Minibinder substitutions against Verrucomicrobiales shikimate kinase

Target shikimate kinase: MAHGETFPSENIILIGFMGSGKSSVARDLSGALGYPVLDTDSLVVERAGKPIRKIFEDNGEEDFRDLETTILTELEQAGPRHRIIATGGGIIERPTNRDILKRMGFVVWLMASPGEILRRTAKNRERPLLNNEDPEGTINRLLEKRVEFYRDTAHQEIETDDLTFPEISTGIVESARYFFSS

Starting 91-residue minibinder: MSEVERRLAKKLYRFVLEKVGKGESVPKIYRSLLKIAVKLNEKEGGITPKDIKGIVWHLWKLYVKLNRLYEKGKLTEEIAEEEYKKVLKKL

Here is the predicted structure of the unmutated complex.
């Protein structure tokens, strides 16, 4: 029973803070499994017709969270699929979203230390939240707000420091095989 | 970390040490660690499925790290023990 002989159509869902590697890991998983990649932030942008920053400016954070919930509801209603779903870092803040994610498939929390997050995001200077005098402190405060929500949502916690994205993906593939065969 | 979790971590660590440098594929190492953990928990109980997966993940990471050091000619028993102690602090 440790291997998934009757593996139904199920999603692998990546949650975690910005810079935890969700997009890179999603691409590696897609290559290994042949599943298409969906990104909830991209789906929200497509739905709203404008970038996330403008959604916040024009309509507030609650409207953004409403869009996230709408996207998740639609993904669940589409029925069983084999997809890799990378999610926005704050998608777990709503209890409704946490419940939908847990029902849709195998939820993996990609965990990275604040130092690793800084290292991984240093190449992307489009992160204004981290362009201040204490970016590690900023990461810590945001993580403190979200840690329990990530923990409550995840079927598996994945500590990623010191691993390459292909190594992380390998471990996730094996964890998913076990999860879906159970 | 509970007493049964400490015993599991030690058992997995002994497996890791046995397998470093033997050329076995990384996915097979993961599956073997998981089988050991599930079997021990079936016998002794006291570890949630989520915690089993967490312990297995950390010991699998230890394998990856120690195997890299071995391939570079840099692995010693002292270094392996130091890395294992770091893992125990995270658990």
């Amino acid at each position: 029973m440790a291997h998934g002989e009757t593996f139904p159509s199920e999603n692998i869902i990546l949650i975690g803070f910005m810079g935890s590697g969700k997009s890179s890991v999603a691409r590696d998983l897609s290559g290994a499994l042949g599943y298409p990649v969906l990104d909830t932030d991209s789906l929200v942008v497509e739905r709203a017709g404008k970038p996330i920053r403008k959604i916040f400016e024009d309509n507030g954070e609650e409207d953004f969270r409403d869009l996230e919930t709408t996207i998740l509801t639609e993904l669940e209603q589409a029925g069983p699929r084999h997809r890799i779903i990378a999610t926005g870092g704050g998608i777990i803040e709503r209890p409704t979203n946490r419940d939908i994610l847990k029902r849709m498939g195998f939820v993996v929390w990609l965990m990275a230390s604040p130092g690793e997050i800084l290292r991984r995001t240093a190449k992307n200077r489009e992160r204004p939240l981290l362009n201040n005098e204490d970016p590690e402190g900023t990461i810590n405060r945001l993580l403190e707000k979200r840690v329990e929500f990530y923990r409550d949502t995840a079927h598996q916690e994945i500590e990623t420091d010191d691993l390459t994205f292909p190594e992380i993906s390998t471990g996730i593939v094996e964890s998913a095989r076990y999860f879906f065969s159970s | 970390m509970s007493e049964v979790e400490r015993r599991l971590a030690k058992k997995l660590y002994r497996f890791v040490l046995e397998k470093v440098g033997k050329g076995e594929s990384v996915p097979k190492i993961y599956r073997s660690l998981l089988k050991i953990a599930v079997k021990l928990n079936e016998k002794e109980g006291g570890i949630t499925p989520k915690d089993i997966k967490g312990i297995v993940w950390h010991l699998w990471k230890l394998y990856v790290k120690l195997n890299r050091l071995y391939e570079k000619g840099k692995l010693t028993e002292e270094i392996a023990e130091e890395e294992y102690k770091k893992v125990l602090k995270k658990l």

Binder helix 2 lies against a target helix bearing Thr170, Gly171, Glu174 and Tyr178. Helix 3 reaches the target's Gln156–Glu159 strand, the loop containing Asp162 and Leu163, and Glu167, so the site mixes acidic and hydrophobic surfaces. All structures here, and all verdicts on binding, are computed rather than measured. Each candidate makes substitutions in the best binder so far, the incumbent.

1. Arg31→His/Arg68→Tyr makes for a far worse predicted binder. In the incumbent, Arg31 pairs with target Glu174, while Arg68 pairs with Glu167 and hydrogen-bonds to the Asp162 backbone. The candidate cannot be placed reliably on the target. Removing two positive charges from an acidic site is a plausible cause, though their effects cannot be separated.

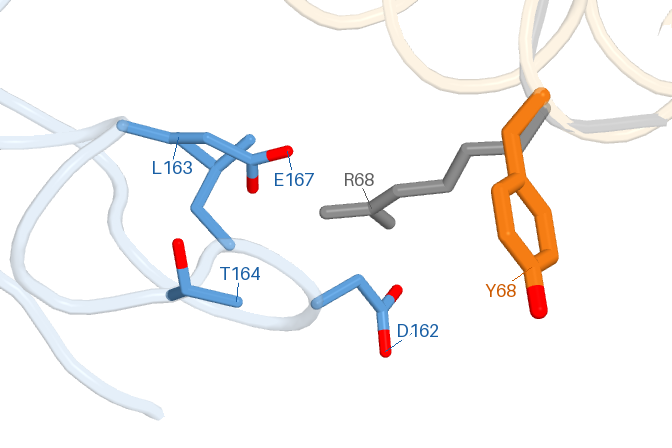
Arg68→Tyr laid onto the incumbent's pose near Asp162 and Glu167, with the old side chain gray, the new one orange and target residues blue. Dashes in these pictures mark polar contacts in a single prediction; a bond that most other predictions lack is treated as absent in the text.

2. Should Trp57→Gln be adopted, the target is expected to be held far more weakly. Tryptophan covers target Ile158, Leu163 and Gly171 and hydrogen-bonds to the Glu159 backbone, whereas glutamine keeps only Ile158. Binder Lys61 picks up a bond to that backbone, but Lys50 loses its salt bridge to target Glu157. In this background, the lost contacts appear costly.

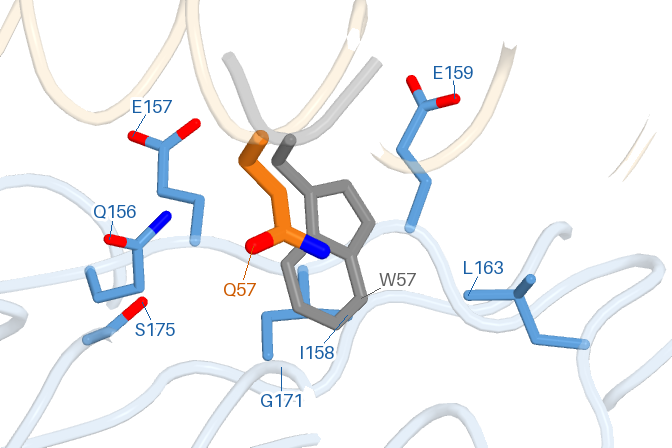
Trp57→Gln beside target Ile158, Glu159, Leu163 and Gly171.

3. The modelled complex bearing Lys53→Arg is likely tighter than the incumbent's. On helix 3, lysine rests against only target Gln156. Arginine adds Phe106, Tyr178 and a hydrogen bond to the His155 backbone, probably because its flat guanidinium suits both aromatic rings and carbonyls. Binder Ile52 also comes against Tyr178. This candidate becomes the incumbent.

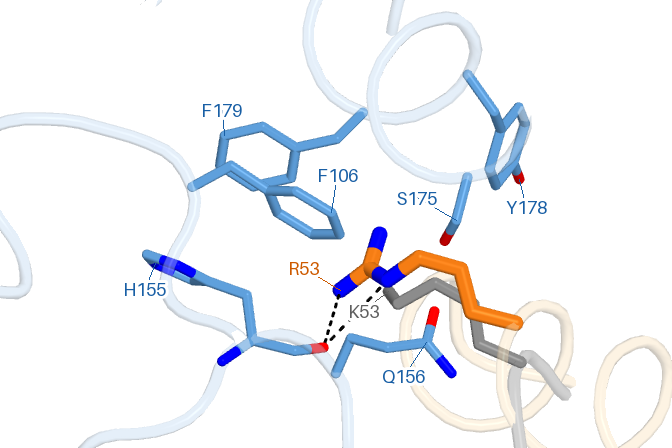
Lys53→Arg among target Phe106, His155, Gln156 and Tyr178.

4. With Lys50→Ser included, the binder is predicted to track the incumbent closely. Serine only grazes target His155, giving up the Glu157 salt bridge and backbone hydrogen bonds to Arg151 and Ala154. New packing by binder Pro49 on target Tyr178, and by Arg53 on target Phe179, may compensate. Lys50 stays.

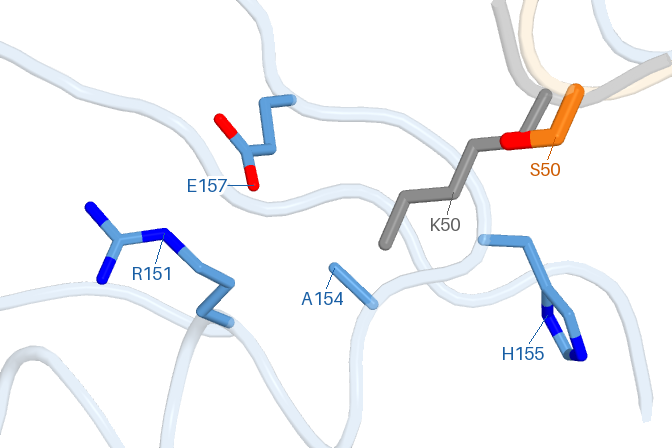
Lys50→Ser near target Arg151, Ala154, His155 and Glu157.

5. With Lys61→Arg/Glu81→Tyr in place, the binder appears to match the incumbent in computed binding. Arg61 keeps the contacts with target Leu163 and the Asp161 backbone while moving its salt bridge from Glu159 to Asp162, seemingly an even trade. Position 81, on helix 4, has no lasting contact either way. Neither substitution is kept.

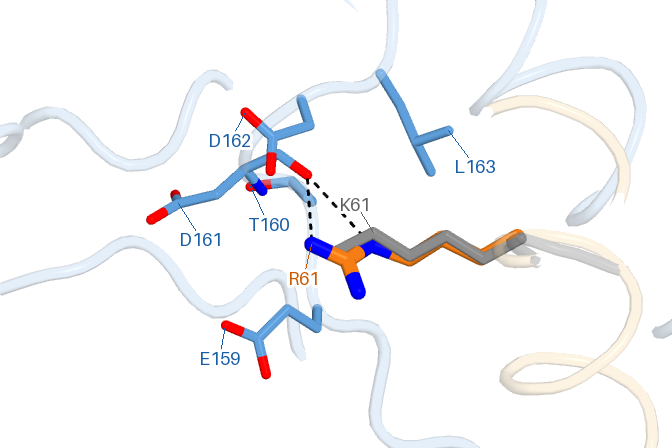
Lys61→Arg along target Glu159 to Leu163.

6. What Lys50→Ala/Arg53→Tyr does to predicted binding is essentially nothing. Alanine drops the lysine's polar contacts. Tyrosine loses the backbone bond to target His155 but retains Phe106, Gln156 and Tyr178 and adds Ser175. Binder Tyr30 gains hydrogen bonds to target Gln156 and Ser175, perhaps offsetting the losses. The incumbent stands.

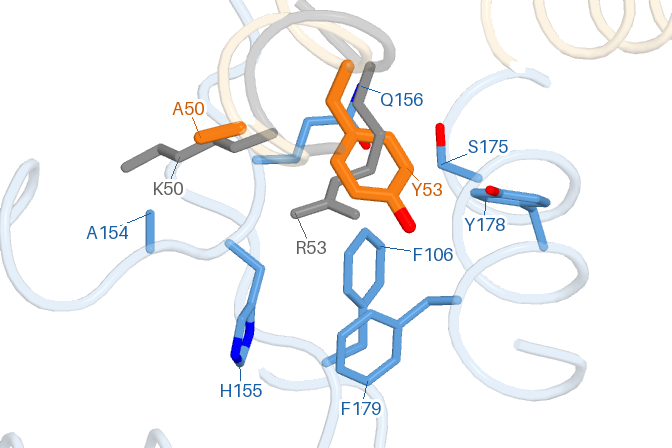
Lys50→Ala/Arg53→Tyr with target Phe106, His155, Gln156, Ser175 and Tyr178.

7. Trp60→Leu makes for a much poorer binder in the prediction. The indole reaches from helix 3 to target Glu167 and Gly171, while leucine makes no sustained contact. Glycine leaves a shallow patch on a helix, and covering it probably takes a broad side chain as well as a hydrophobic one.

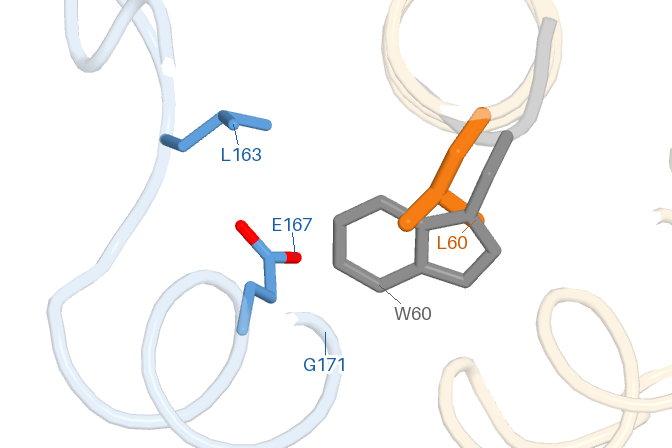
Trp60→Leu facing target Leu163, Glu167 and Gly171.

8. Should Arg68→Ser be adopted, a weaker hold on the target is expected. The salt bridge to target Glu167 and the hydrogen bond to the Asp162 backbone both disappear. Serine, short and neutral, presumably cannot span the gap from helix 3.

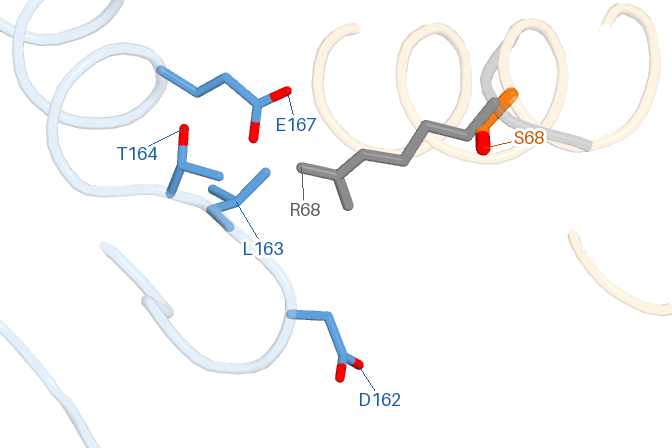
Arg68→Ser near target Asp162 and Glu167.

9. The modelled complex with Val26→Phe/Val38→Leu is likely no tighter or looser than the incumbent's. On helix 2, Val26 just brushes target Thr170, whereas phenylalanine lies against Glu167. Leu38 meets target Tyr178 as valine does. The added bulk brings no evident benefit and is not carried forward.

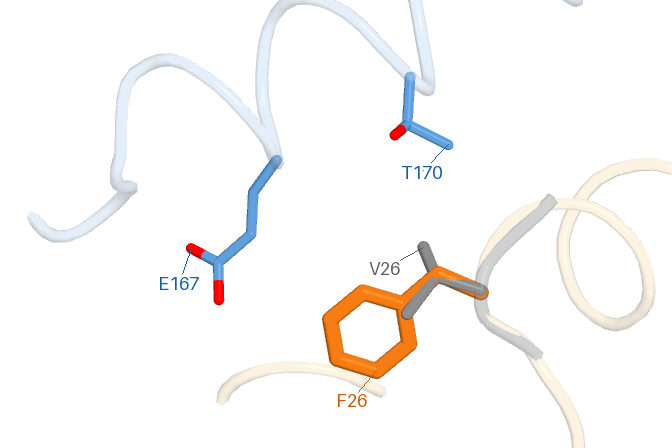
Val26→Phe beside target Glu167 and Thr170.

10. As long as Arg68→Leu is included, the binder is predicted to fall far short of the incumbent. No dependable bound arrangement emerges. Leucine can neither pair with target Glu167 nor donate a side-chain hydrogen bond to the Asp162 backbone, which suggests that hydrophobic bulk cannot replace those polar contacts.

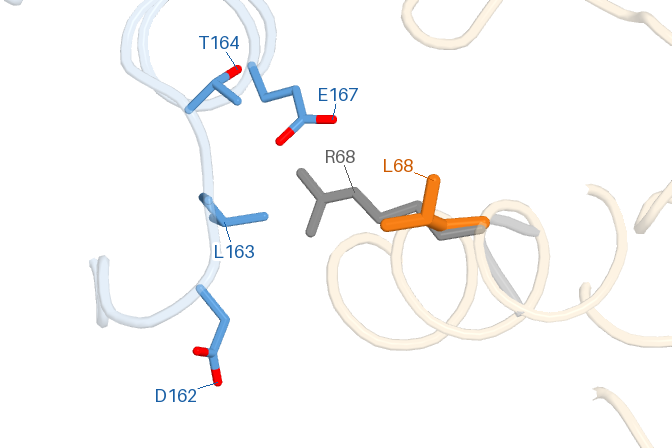
Arg68→Leu laid onto the incumbent's pose near target Asp162, Leu163 and Glu167.

11. With Pro49→Lys/Ile52→Gln in place, the binder appears to equal the incumbent's predicted affinity. Position 49 stays peripheral, skimming target Ser182 instead of Tyr178. Gln52 replaces packing against Tyr178 with a hydrogen bond, and binder Arg53 loses that ring. The changes seem to balance, and neither substitution is retained.

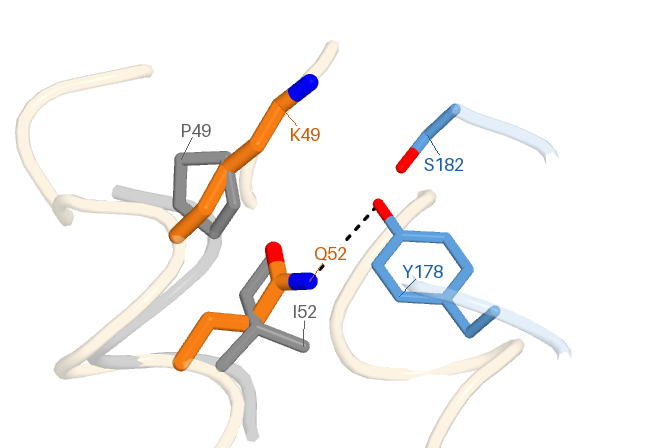
Pro49→Lys/Ile52→Gln near target Tyr178 and Ser182.

12. Lys50→Leu reduces computed binding. Leucine still lies against target His155 but forfeits the Glu157 salt bridge and backbone bonds to Arg151 and Ala154, while binder Ile52 loses target Tyr178. The serine and alanine candidates shed the same polar contacts without penalty, so the cause may be leucine's branched bulk or a lack of compensating contacts.

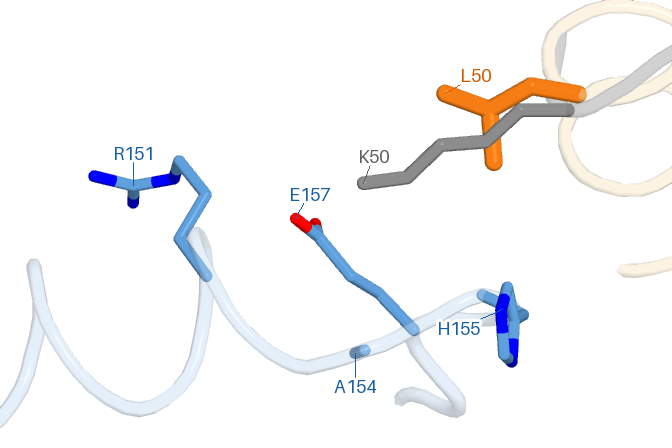
Lys50→Leu with target Arg151, Ala154, His155 and Glu157.

13. Val26→Leu/Trp57→Gln makes for a better predicted binder and becomes the incumbent. Leu26 only skims target Glu167 and Thr170, and Gln57 again keeps just Ile158. Binder Arg53 gains packing on target His155, Trp60 reaches Thr170, and Lys61 bonds to the Glu159 backbone, while the Lys50–Glu157 bridge and Arg53–Gln156 contact go. These shifts do not clearly explain the reversal from candidate 2. Leu26, the Arg53 background or both could be responsible.

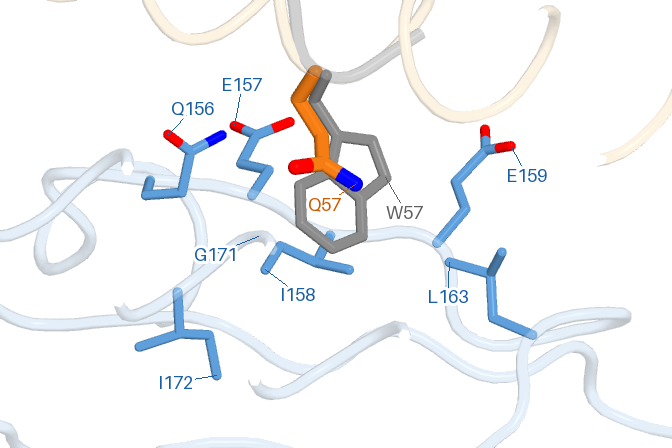
Trp57→Gln among target Ile158, Glu159, Leu163 and Gly171.

14. Should Leu26→Pro/Arg68→Lys be adopted, the target is expected to be held much more loosely. Lysine preserves the salt bridge to target Glu167 but misses the Asp162 backbone. Proline loses leucine's light contacts and may disturb helix 2, and binder Arg53 stops packing against target His155. Either substitution could account for the drop.

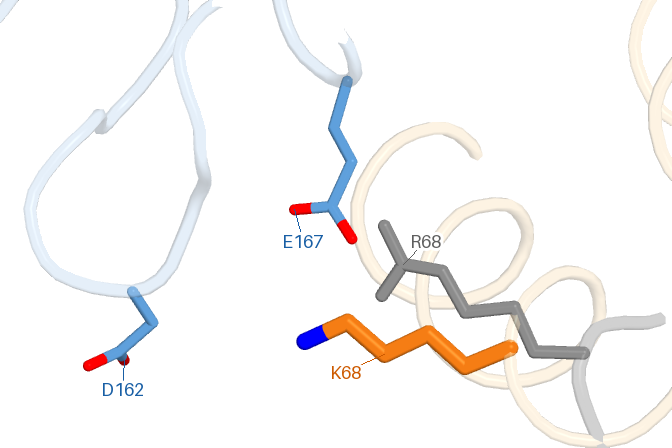
Arg68→Lys near target Asp162 and Glu167, with the incumbent laid onto the candidate's pose.

15. The complex bearing Pro27→Ser/Pro49→Trp is predicted to be about as tight as the incumbent's. Serine touches target Thr170 and Glu174 more lightly than proline, and Trp49 merely brushes target His3. Binder Ile52 and Arg53 both lose target Tyr178, suggesting those contacts are dispensable here. The incumbent remains.

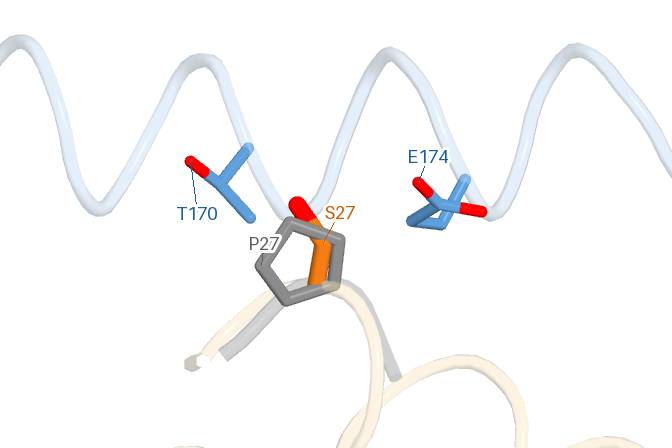
Pro27→Ser beside target Thr170 and Glu174.

16. As long as Tyr30→Asp is included, the binder is expected to underperform the incumbent by a wide margin. The tyrosine on helix 2 lies over target Gly171 and Glu174, and without it the complex cannot be modelled with confidence. Aspartate removes the ring and probably brings a repelling charge toward Glu174.

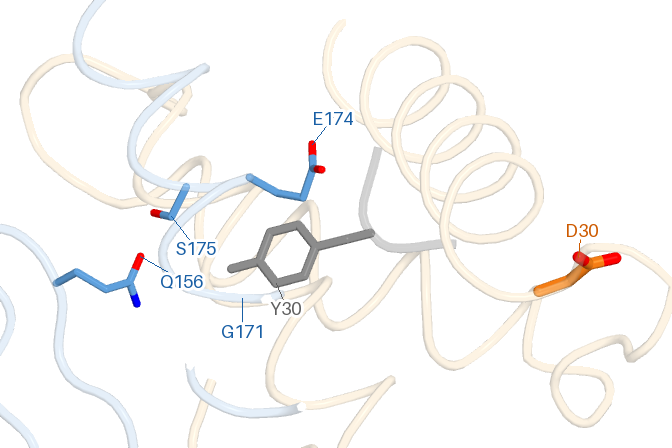
Tyr30→Asp laid onto the incumbent's pose near target Gln156, Gly171, Glu174 and Ser175.

17. With Leu34→Phe/Arg68→Met in place, computed binding falls far below the incumbent's. Phe34 keeps leucine's contact with target Tyr178, but methionine holds neither Glu167 nor Asp162, and binder Arg53 loses its packing on target His155. The single substitutions at 68 make the missing arginine the likelier cause, though Phe34 may contribute.

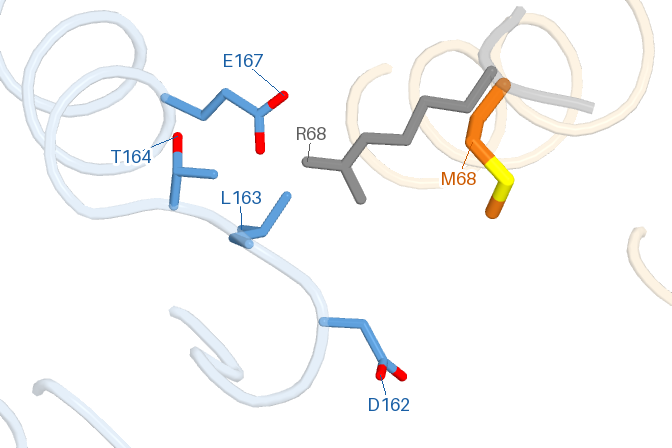
Arg68→Met near target Asp162, Leu163 and Glu167.

The best design is candidate 13, which carries Val26→Leu/Lys53→Arg/Trp57→Gln and is predicted to bind far better than the start.

Final sequence: MSEVERRLAKKLYRFVLEKVGKGESLPKIYRSLLKIAVKLNEKEGGITPKDIRGIVQHLWKLYVKLNRLYEKGKLTEEIAEEEYKKVLKKL

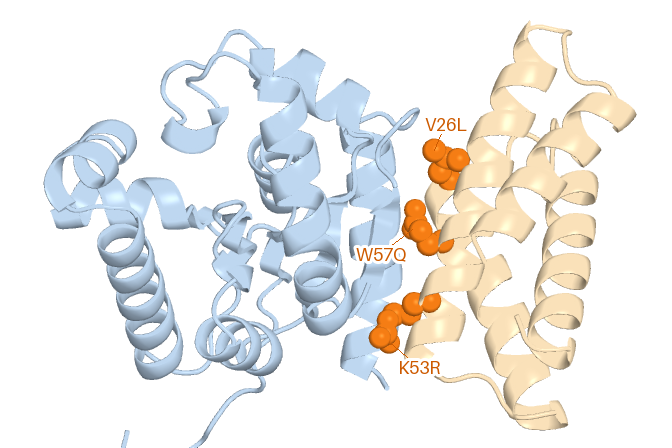
The whole final complex, with the target pale blue, the binder pale orange and the Leu26, Arg53 and Gln57 side chains as orange spheres.

For this target, the predictions favor broad aromatics at binder positions 30 and 60, lying against the target helix, and arginine at 68, linking target Glu167 to the Asp162 backbone. Arginine is preferred over lysine at 53, by target Phe106 and Tyr178, and tyrosine is tolerated there alongside Ala50. Binder Arg31, Lys61 and Lys90 meet further acidic residues, while Leu34, Val38 and Val64 cover target Tyr178 and Leu163, although none of these is tested alone.

Binder positions 27, 49 and 52 look permissive, and 50 accepts small residues. The predictions argue against leucine at 50 or 60, aspartate at 30 and replacing Arg68. They support glutamine at 57 only in the company of Leu26 and Arg53, so it needs rechecking in any other background.